# A minibinder against the TfoX C-terminal domain

The surface that this binder covers belongs to a TfoX C-terminal domain-containing protein from Gammaproteobacteria. It is built from short helices and the glycine-containing loops between them, and it presents a mixture of exposed backbone, charged side chains and hydrophobic groups.

Target sequence: MTDSKKQTASKNRIRDLKGFGPKSEEIFAKVDIHSVEDFMNAEPFALYAKLKREVKGTGLNSIYAIIGAREDRHWQEVARTQKSEILMRLDDMGLAPK

The starting design, a helical minibinder of 79 residues: SKKEKKALEKAVDEVIREVFGNSKKKLTKKEKKVRKEVLKLLQEFWGDMYLFGIQELSKKKKEEFKEGLKLLIRDIIKQ

Co-folded model of the target and the binder:
């Protein structure tokens, strides 16, 4: 546990996750996500839905960024490789872009 | 913000020059076309720009962001 944690110490804060910066902590706080633990425990599509409702300007790339941060991948890569699956899931939730 | 938008556009221009190997400040016609498409795609998630906070990024995070831009630019070129 401790050695593994030291190997990934740069990812102790939400802002340290791939694709996120200091502003991400302000954004996620608005939806009660205050730690990496909170973020990782949240279901990605439910978290996106909450952001879409509560944070003005939330766009489609937020779901790619959420998934990318969880998988340690650039959101652009997630969009390129998973877009059809993600859009189908969003459509099922009534959240697909028009 | 206006300052964040300018910082984003500067970062996009820098990465475009790097990908095309352009050592001059002025972008070529092809580079300007790619620039327009990149900014159009980034505009679609304008609110998401708050997640990055480009002006406040550490050097390491700025390089991470530019790496992501390279992926986007290269995908546009392949189209």
């Amino acid at each position: 546990m401790t050695d593994s944690k030291k190997q990934t110490a740069s990812k102790n804060r939400i802002r340290d996750l791939k694709g996120f910066g200091p502003k991400s902590e302000e954004i996620f706080a608005k939806v009660d996500i205050h730690s990496v633990e909170d973020f990782m425990n949240a279901e990605p599509f439910a978290l996106y839905a909450k952001l879409k409702r509560e944070v003005k300007g939330t766009g489609l790339n937020s779901i790619y960024a959420i998934i990318g941060a969880r998988e340690d991948r650039h959101w652009q890569e997630v969009a390129r490789t998973q877009k059809s699956e993600i859009l189908m899931r969003l459509d099922d939730m009534g959240l697909a872009p028009k | 913000s206006k300052k964040e938008k300018k910082a984003l556009e500067k970062a996009v221009d820098e990465v475009i020059r790097e990908v095309f190997g352009n050592s001059k400040k002025k972008l070529t016609k092809k580079e300007k076309k790619v620039r327009k498409e990149v900014l159009k795609l980034l505009q679609e998630f304008w609110g998401d720009m708050y997640l990055f906070g480009i002006q406040e990024l550490s050097k390491k995070k700025k390089e991470e962001f530019k790496e992501g831009l390279k992926l986007l630019i290269r995908d546009i070129i392949k189209q």

All structures and binding outcomes described here are computed predictions, and none is an experimental measurement.

In the starting complex, binder Phe45 in helix 2 rests against target Asn61 and Trp75, and binder Asp48 in helix 3 hydrogen-bonds to target Ser62 and the backbone of Gly59. From helix 4, Lys61 and Glu64 engage the target loop from Leu17 to Phe20, while Gly68, Leu71 and Asp75 meet target Gln76, His74 and Arg80, respectively. Each round alters the best design so far, called the reference, and is judged against it. Substitutions are always in the binder.

## Round 1: Leu71Ile

Leu71Ile is predicted to strengthen binding to the target. In helix 4, leucine lies against target His74, whereas isoleucine reaches both His74 and Gln76. The two are equal in size, so branching closer to the backbone probably fits this patch better. The variant becomes the reference.

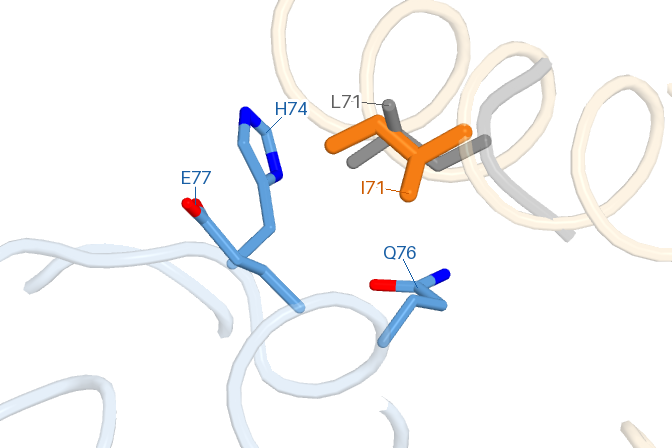
Leu71Ile beside target His74, Gln76 and Glu77, with the old side chain in gray, the new one in orange and target residues in blue. Each close-up shows one of several predicted models, with close polar atoms joined by dashes; only those that persist from model to model count as bonds in the text.

## Round 2: Trp46Asn and Ile71Glu

In silico, Trp46Asn with Ile71Glu should lower affinity sharply. In the reference, the binder's loop residue Trp46 nestles against target Phe20, Ile27, Phe28, Ser62 and Ala65, and Ile71 covers target His74 and Gln76. The variant cannot be placed reliably on the target. Both substitutions trade hydrophobic surface for polar groups, so either could be responsible, and neither is kept.

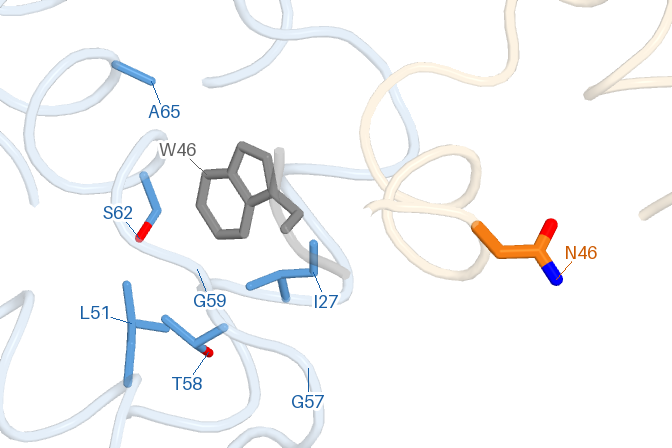
Trp46Asn, with the variant laid onto the earlier pose, near target Ile27, Gly59, Ser62 and Ala65.

## Round 3: Phe45Pro and Phe52Thr

With Phe45Pro and Phe52Thr, predicted affinity improves over the reference. Phe45 leans on target Asn61, but proline finds no lasting partner. In a binder loop, Phe52 has no stable contact, while threonine grazes target Gly19, Gly21, Pro22 and Lys23. Binder Leu42 also comes to rest on target Trp75.

The gain may reflect a reseating of the binder more than the contacts of either new side chain. Both substitutions are carried forward.

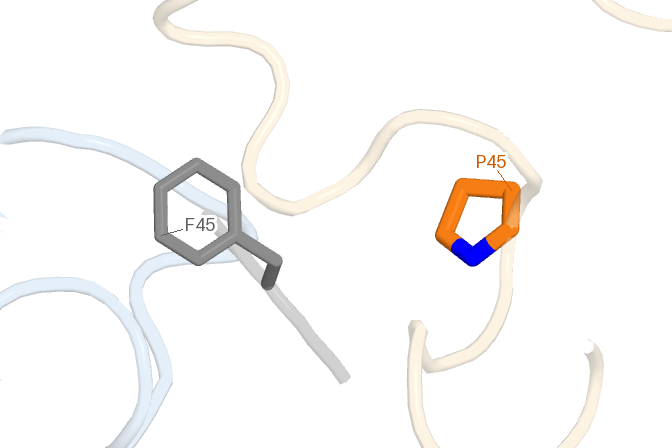
Phe45Pro, with the old binder laid onto the new pose and no target residue near enough to draw.

## Round 4: Gln43Phe and Leu69Phe

As a result of Gln43Phe and Leu69Phe, much predicted affinity is lost. Gln43 in helix 2 has no persistent target contact, and Leu69 in helix 4 only brushes target Gln76. The variant has no dependable binding geometry, which such marginal contacts do not explain. The reference stands.

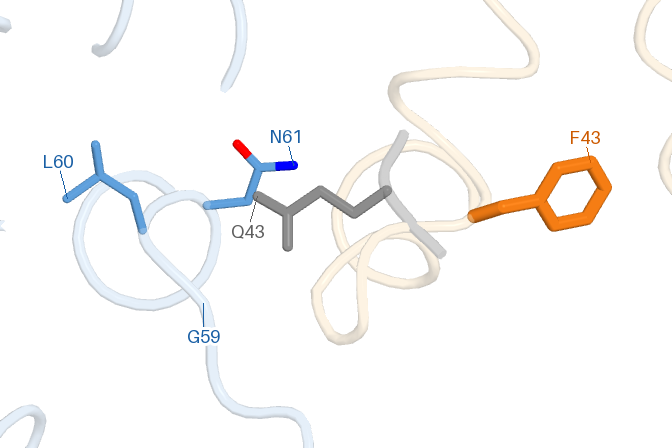
Gln43Phe, with the variant laid onto the earlier pose, near target Gly59, Leu60 and Asn61.

## Round 5: Lys61Gly and Glu67Ile

Lys61Gly and Glu67Ile, both in helix 4, are predicted to weaken binding greatly. Lys61 hydrogen-bonds to the backbone of target Leu17 and Phe20, and glycine loses that hold. Ile67 sits more firmly on target His74 than glutamate does. Binder Glu64 also rearranges, exchanging its packing on target Lys18 and its bond to the Gly19 backbone for a Lys18 salt bridge and contact with His74.

A lysine ammonium group suits exposed backbone carbonyls, so its removal is the likelier cause, though it is not tested alone. The pair is dropped.

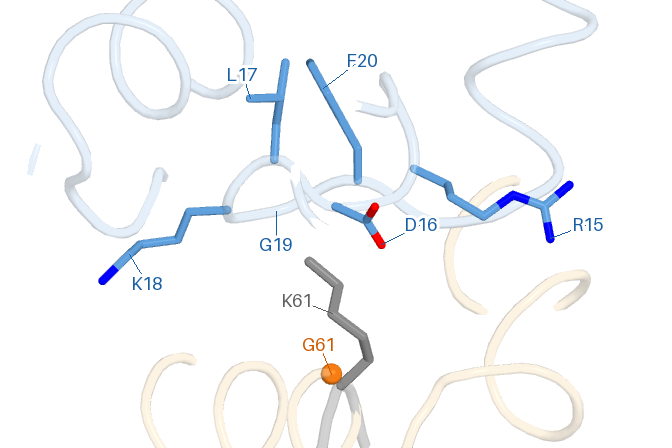
Lys61Gly beside the target segment from Arg15 to Phe20.

## Round 6: Pro45Gly and Trp46Gly

In silico, Pro45Gly with Trp46Gly should raise affinity. Pro45 has no stable target contact, and in this reference neither does Trp46, despite its extensive packing earlier. Gly45 forms a backbone-to-backbone hydrogen bond with target Asn61, while Gly46 skims target Gly57, Gly59 and Ser62.

Glycine can adopt conformations closed to other residues, which may let the end of helix 2 turn close against the target. The pair enters the reference, with the credit shared.

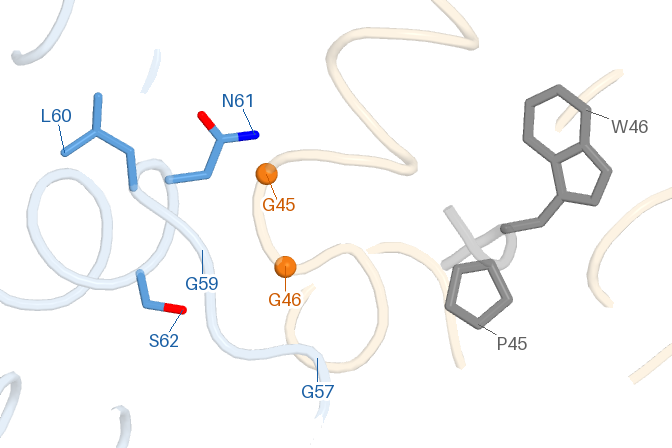
Pro45Gly and Trp46Gly, with the old binder laid onto the new pose, near target Gly57, Gly59, Asn61 and Ser62.

## Round 7: Gly45Ala and Gly53Ala

With Gly45Ala and Gly53Ala, computed affinity falls far below that of the reference. Ala45 keeps the backbone bond to target Asn61, adds one to Leu60, and touches target Asn61, Tyr64 and Trp75. In the binder loop, Ala53 loses glycine's faint contact with target Pro22.

The richer contacts do not account for the result. One or both positions may need glycine's conformational freedom, and both glycines stay.

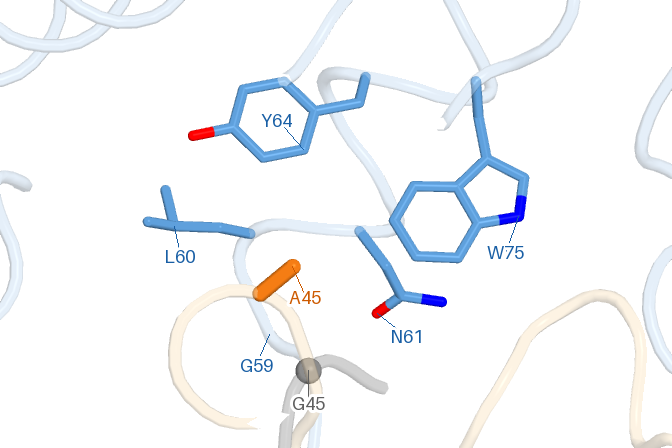
Gly45Ala among target Leu60, Asn61, Tyr64 and Trp75.

## Round 8: Glu64Asp and Leu72Tyr

Glu64Asp and Leu72Tyr result in a large loss of predicted affinity. In helix 4, the shorter Asp64 forms a salt bridge with target Lys18 and bonds through its backbone to target His74, but gives up the hydrogen bond to Gly19. Tyr72 extends leucine's contact with target Gln76 to Arg80, and binder Leu41 gains contact with target Trp75.

The lost backbone bond may outweigh these additions, although the bulky tyrosine could also be at fault. Neither substitution is retained.

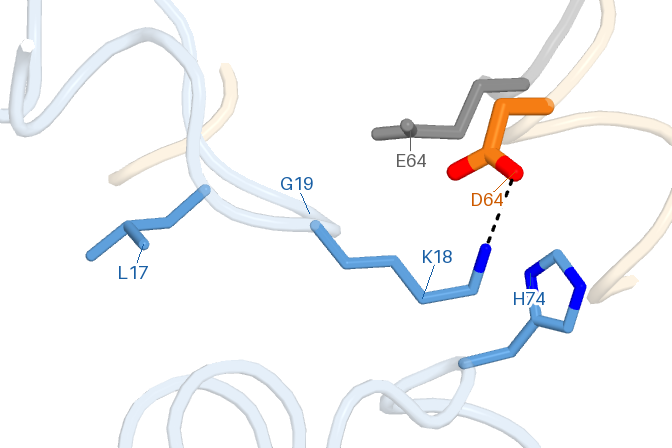
Glu64Asp beside target Leu17, Lys18, Gly19 and His74.

## Round 9: Leu57Phe

Leu57Phe is predicted to weaken binding. This loop leucine lightly touches target Gly21 and Pro22, while phenylalanine settles against Pro22. Aromatic rings often pair well with proline, so the contact offers no clear explanation. Leucine remains.

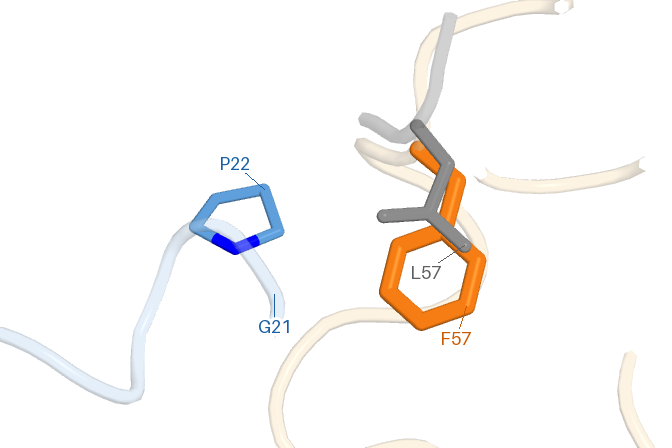
Leu57Phe next to target Gly21 and Pro22.

## Round 10: Tyr50Glu and Gly68Asn

In silico, Tyr50Glu with Gly68Asn should lower affinity substantially. Tyr50 in helix 3 lies across target Gly19, Phe20, Ala65 and Trp75, a largely nonpolar patch that glutamate leaves for a salt bridge with target Lys23. In helix 4, Asn68 hydrogen-bonds to target His74 and contacts Gln76, but lacks glycine's backbone bond to Gln76. Binder Glu64 loses its bond to target Gly19, and Ile71 its contact with target Glu77.

An exposed ion pair probably repays little of the lost aromatic packing, and a side chain at 68 may also displace helix 4. The reference is unchanged.

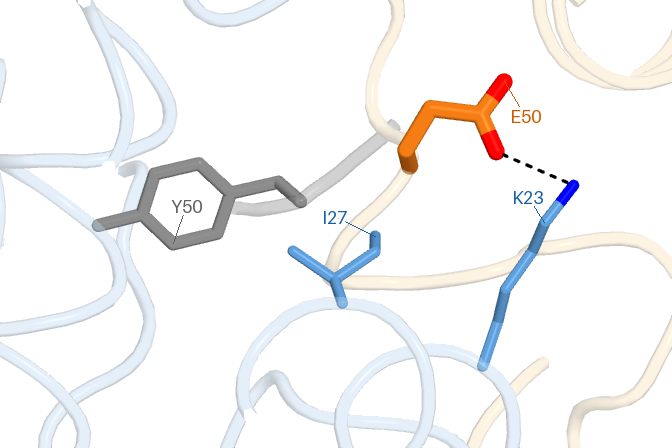
Tyr50Glu, with the old binder laid onto the new pose, near target Lys23 and Ile27.

## Round 11: Gly46Ile and Gly68Ala

With Gly46Ile and Gly68Ala, modelled affinity is greatly diminished. Where Gly46 skims target Gly57, Gly59 and Ser62, isoleucine presses on target Ala65 and Trp75. Ala68 keeps the backbone bond to target Gln76 and adds contact with His74. The whole binder shifts, suggesting that the original seating has no room for one or both side chains. Both are discarded.

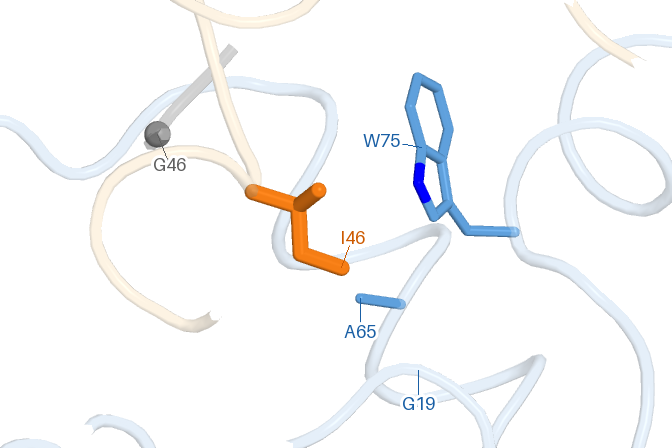
Gly46Ile, with the old binder laid onto the new pose, near target Gly19, Ala65 and Trp75.

## Round 12: Gly45Ser and Glu67Asp

As a result of Gly45Ser and Glu67Asp, predicted affinity drops steeply. Ser45 lies against target Gly59 and Leu60 but lacks the backbone bond to Asn61. Binder position 67 only grazes target His74 with either acid. The contacts make serine the stronger suspect, in keeping with a preference for glycine at 45, but do not prove it. The pair is set aside.

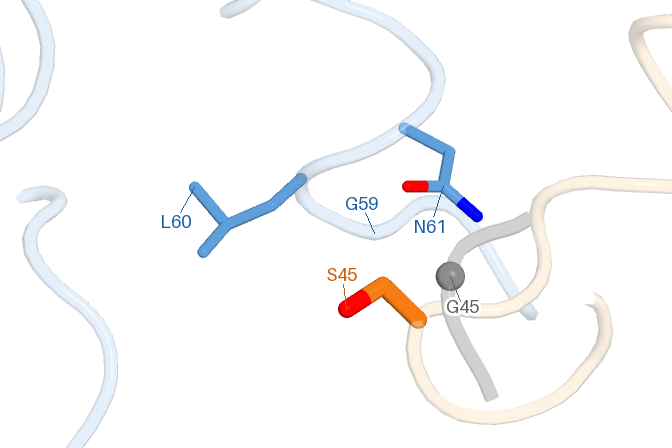
Gly45Ser beside target Gly59, Leu60 and Asn61.

## Round 13: Glu64Ser and Gly68His

Glu64Ser and Gly68His are expected to weaken binding severely. In the reference, Glu64 holds target Lys18 and Gly19, and Gly68 bonds to target Gln76. No trustworthy arrangement emerges for the variant. Serine may be too short to reach the target loop, and histidine too large for the close approach of helix 4. Neither is adopted.

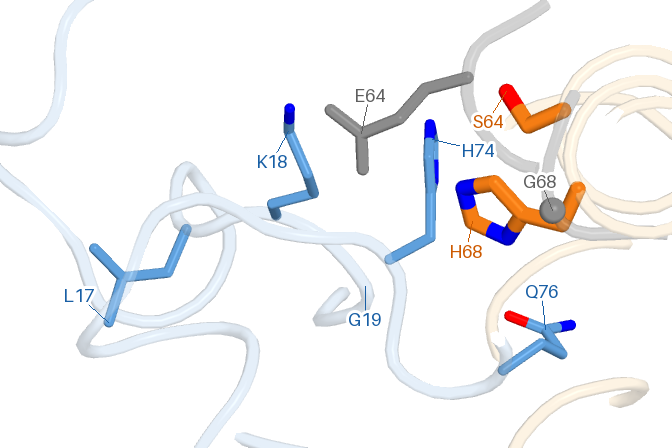
Glu64Ser and Gly68His with target Lys18, Gly19, His74 and Gln76.

## Round 14: Asp48Gln and Glu64Tyr

In silico, Asp48Gln with Glu64Tyr should lower affinity by a wide margin. Asp48 by now only brushes target Lys23, and glutamine moves onto target Trp75. The new tyrosine spreads over target Lys18, Gly19 and His74 and hydrogen-bonds to Arg73 and His74, but loses glutamate's bond to the Gly19 backbone. Binder Gly45 gains a backbone bond to target Gly59, while Ile71 parts from target Glu77.

As with aspartate at 64, the new contacts may fail to replace a well-placed carboxylate, though Gln48 could contribute. The reference holds.

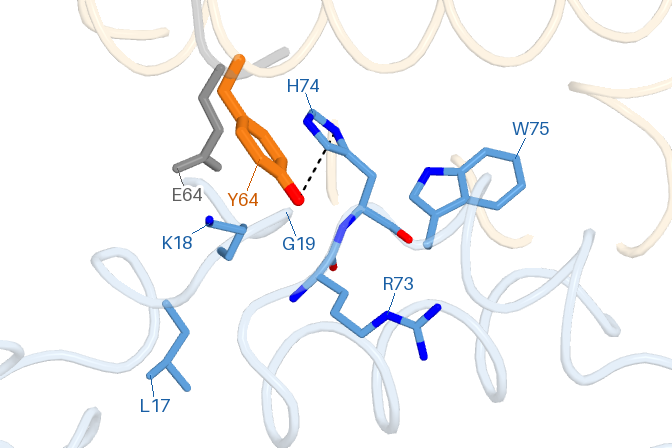
Glu64Tyr among target Lys18, Gly19, Arg73 and His74.

## Round 15: Leu41Phe and Ile71Leu

With Leu41Phe and Ile71Leu, predicted affinity is much reduced. Phe41 in helix 2 keeps leucine's backbone bond to target Asn61 and adds contact with Trp75. Leu71 retains target His74 but lets go of Gln76 and Glu77. This reverses the favorable substitution of round 1 and plausibly explains part of the loss. Neither change is kept.

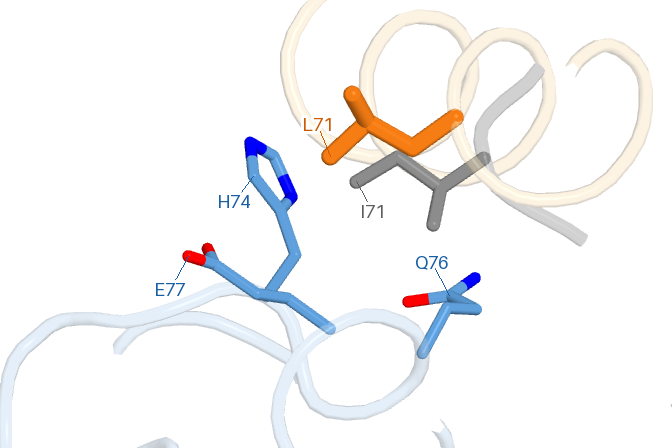
Ile71Leu beside target His74, Gln76 and Glu77.

## Round 16: Leu41Phe

Leu41Phe alone results in a large loss of computed affinity. The ring again meets target Trp75, and this time the backbone bond to target Asn61 disappears. The substitution is therefore unfavorable without any change at 71. Because that bond survives in round 15, the bulk of the ring may be the common problem. Leu41 stays.

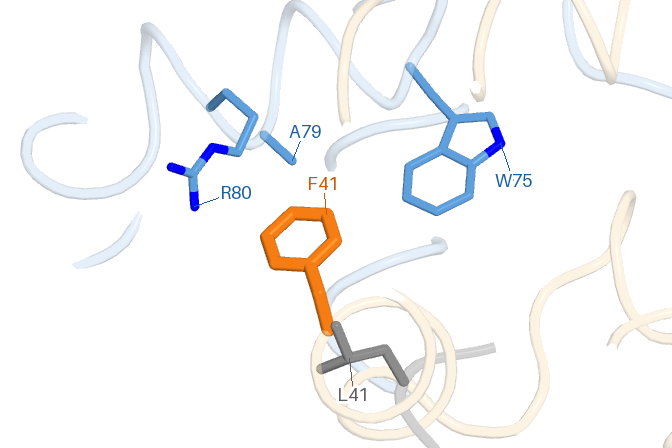
Leu41Phe near target Trp75, Ala79 and Arg80.

## Round 17: Leu42Phe and Glu44Ile

Leu42Phe and Glu44Ile, both in helix 2, are predicted to weaken binding. Position 42 rests on target Trp75 before and after, and position 44 has no lasting target contact in either form. The contacts leave the decline unexplained, and the pair is not carried forward.

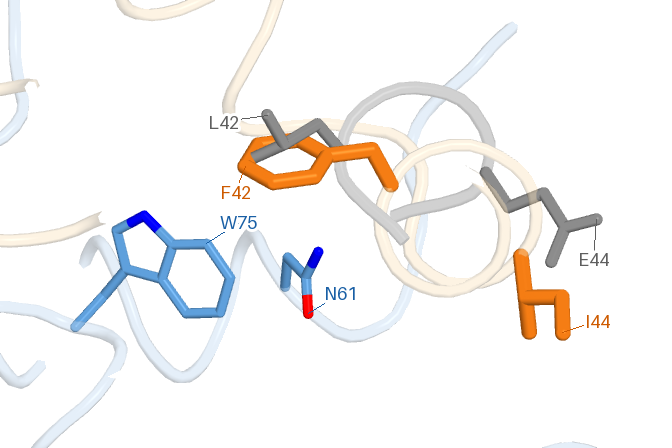
Leu42Phe and Glu44Ile with target Asn61 and Trp75.

## The resulting design

The best design overall is that of round 6. It differs from the start by Phe45Gly, Trp46Gly, Phe52Thr and Leu71Ile, and it is predicted to bind far better, with a confidently modelled interface.

Final sequence: SKKEKKALEKAVDEVIREVFGNSKKKLTKKEKKVRKEVLKLLQEGGGDMYLTGIQELSKKKKEEFKEGLKILIRDIIKQ

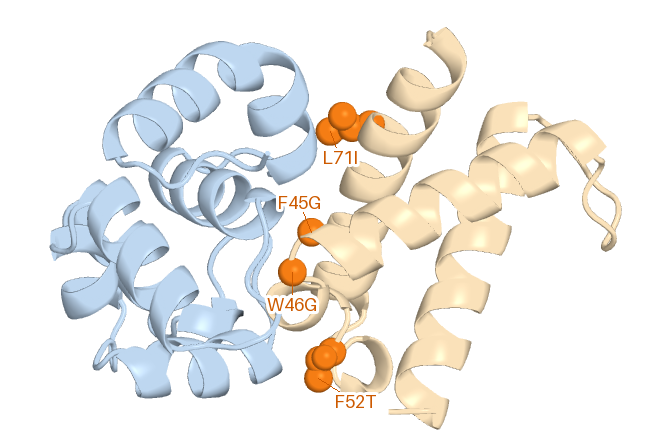
The whole final complex, with the target in pale blue, the binder in pale orange and the side chains that differ from the start as orange spheres.

## What this target wants from a binder

Along helix 4, the predictions favor long charged side chains that reach the target's backbone: Lys61 for target Arg15, Leu17 and Phe20, and Glu64 for target Gly19. They also favor glycine at 68, bonded to target Gln76, and β-branched isoleucine at 71, against target His74, Gln76 and Glu77. Binder Leu72 and Asp75 extend this face to target Gln76 and Arg80.

In helix 2 and the following turn, the favored arrangement has leucines at 41 and 42 and glycines at 45 and 46. The backbones of Leu41 and Gly45 bond to target Asn61, and Leu42 covers target Trp75. Helix 3 supplies hydrophobic packing, with Met49 on target Ile27, Phe28 and Ser62, and aromatic Tyr50 on target Gly19, Phe20, Ala65 and Trp75. The small Thr52 lies against target Lys23.

The predictions disfavor phenylalanine at 41 or 57. On the less certain evidence of paired substitutions, they also disfavor removing Lys61, replacing Glu64, putting an acid at 50 or 71, and adding side chains at 45, 46 or 68. Several such variants gain contacts while losing predicted affinity, which suggests that this surface rewards close backbone fit more than added bulk.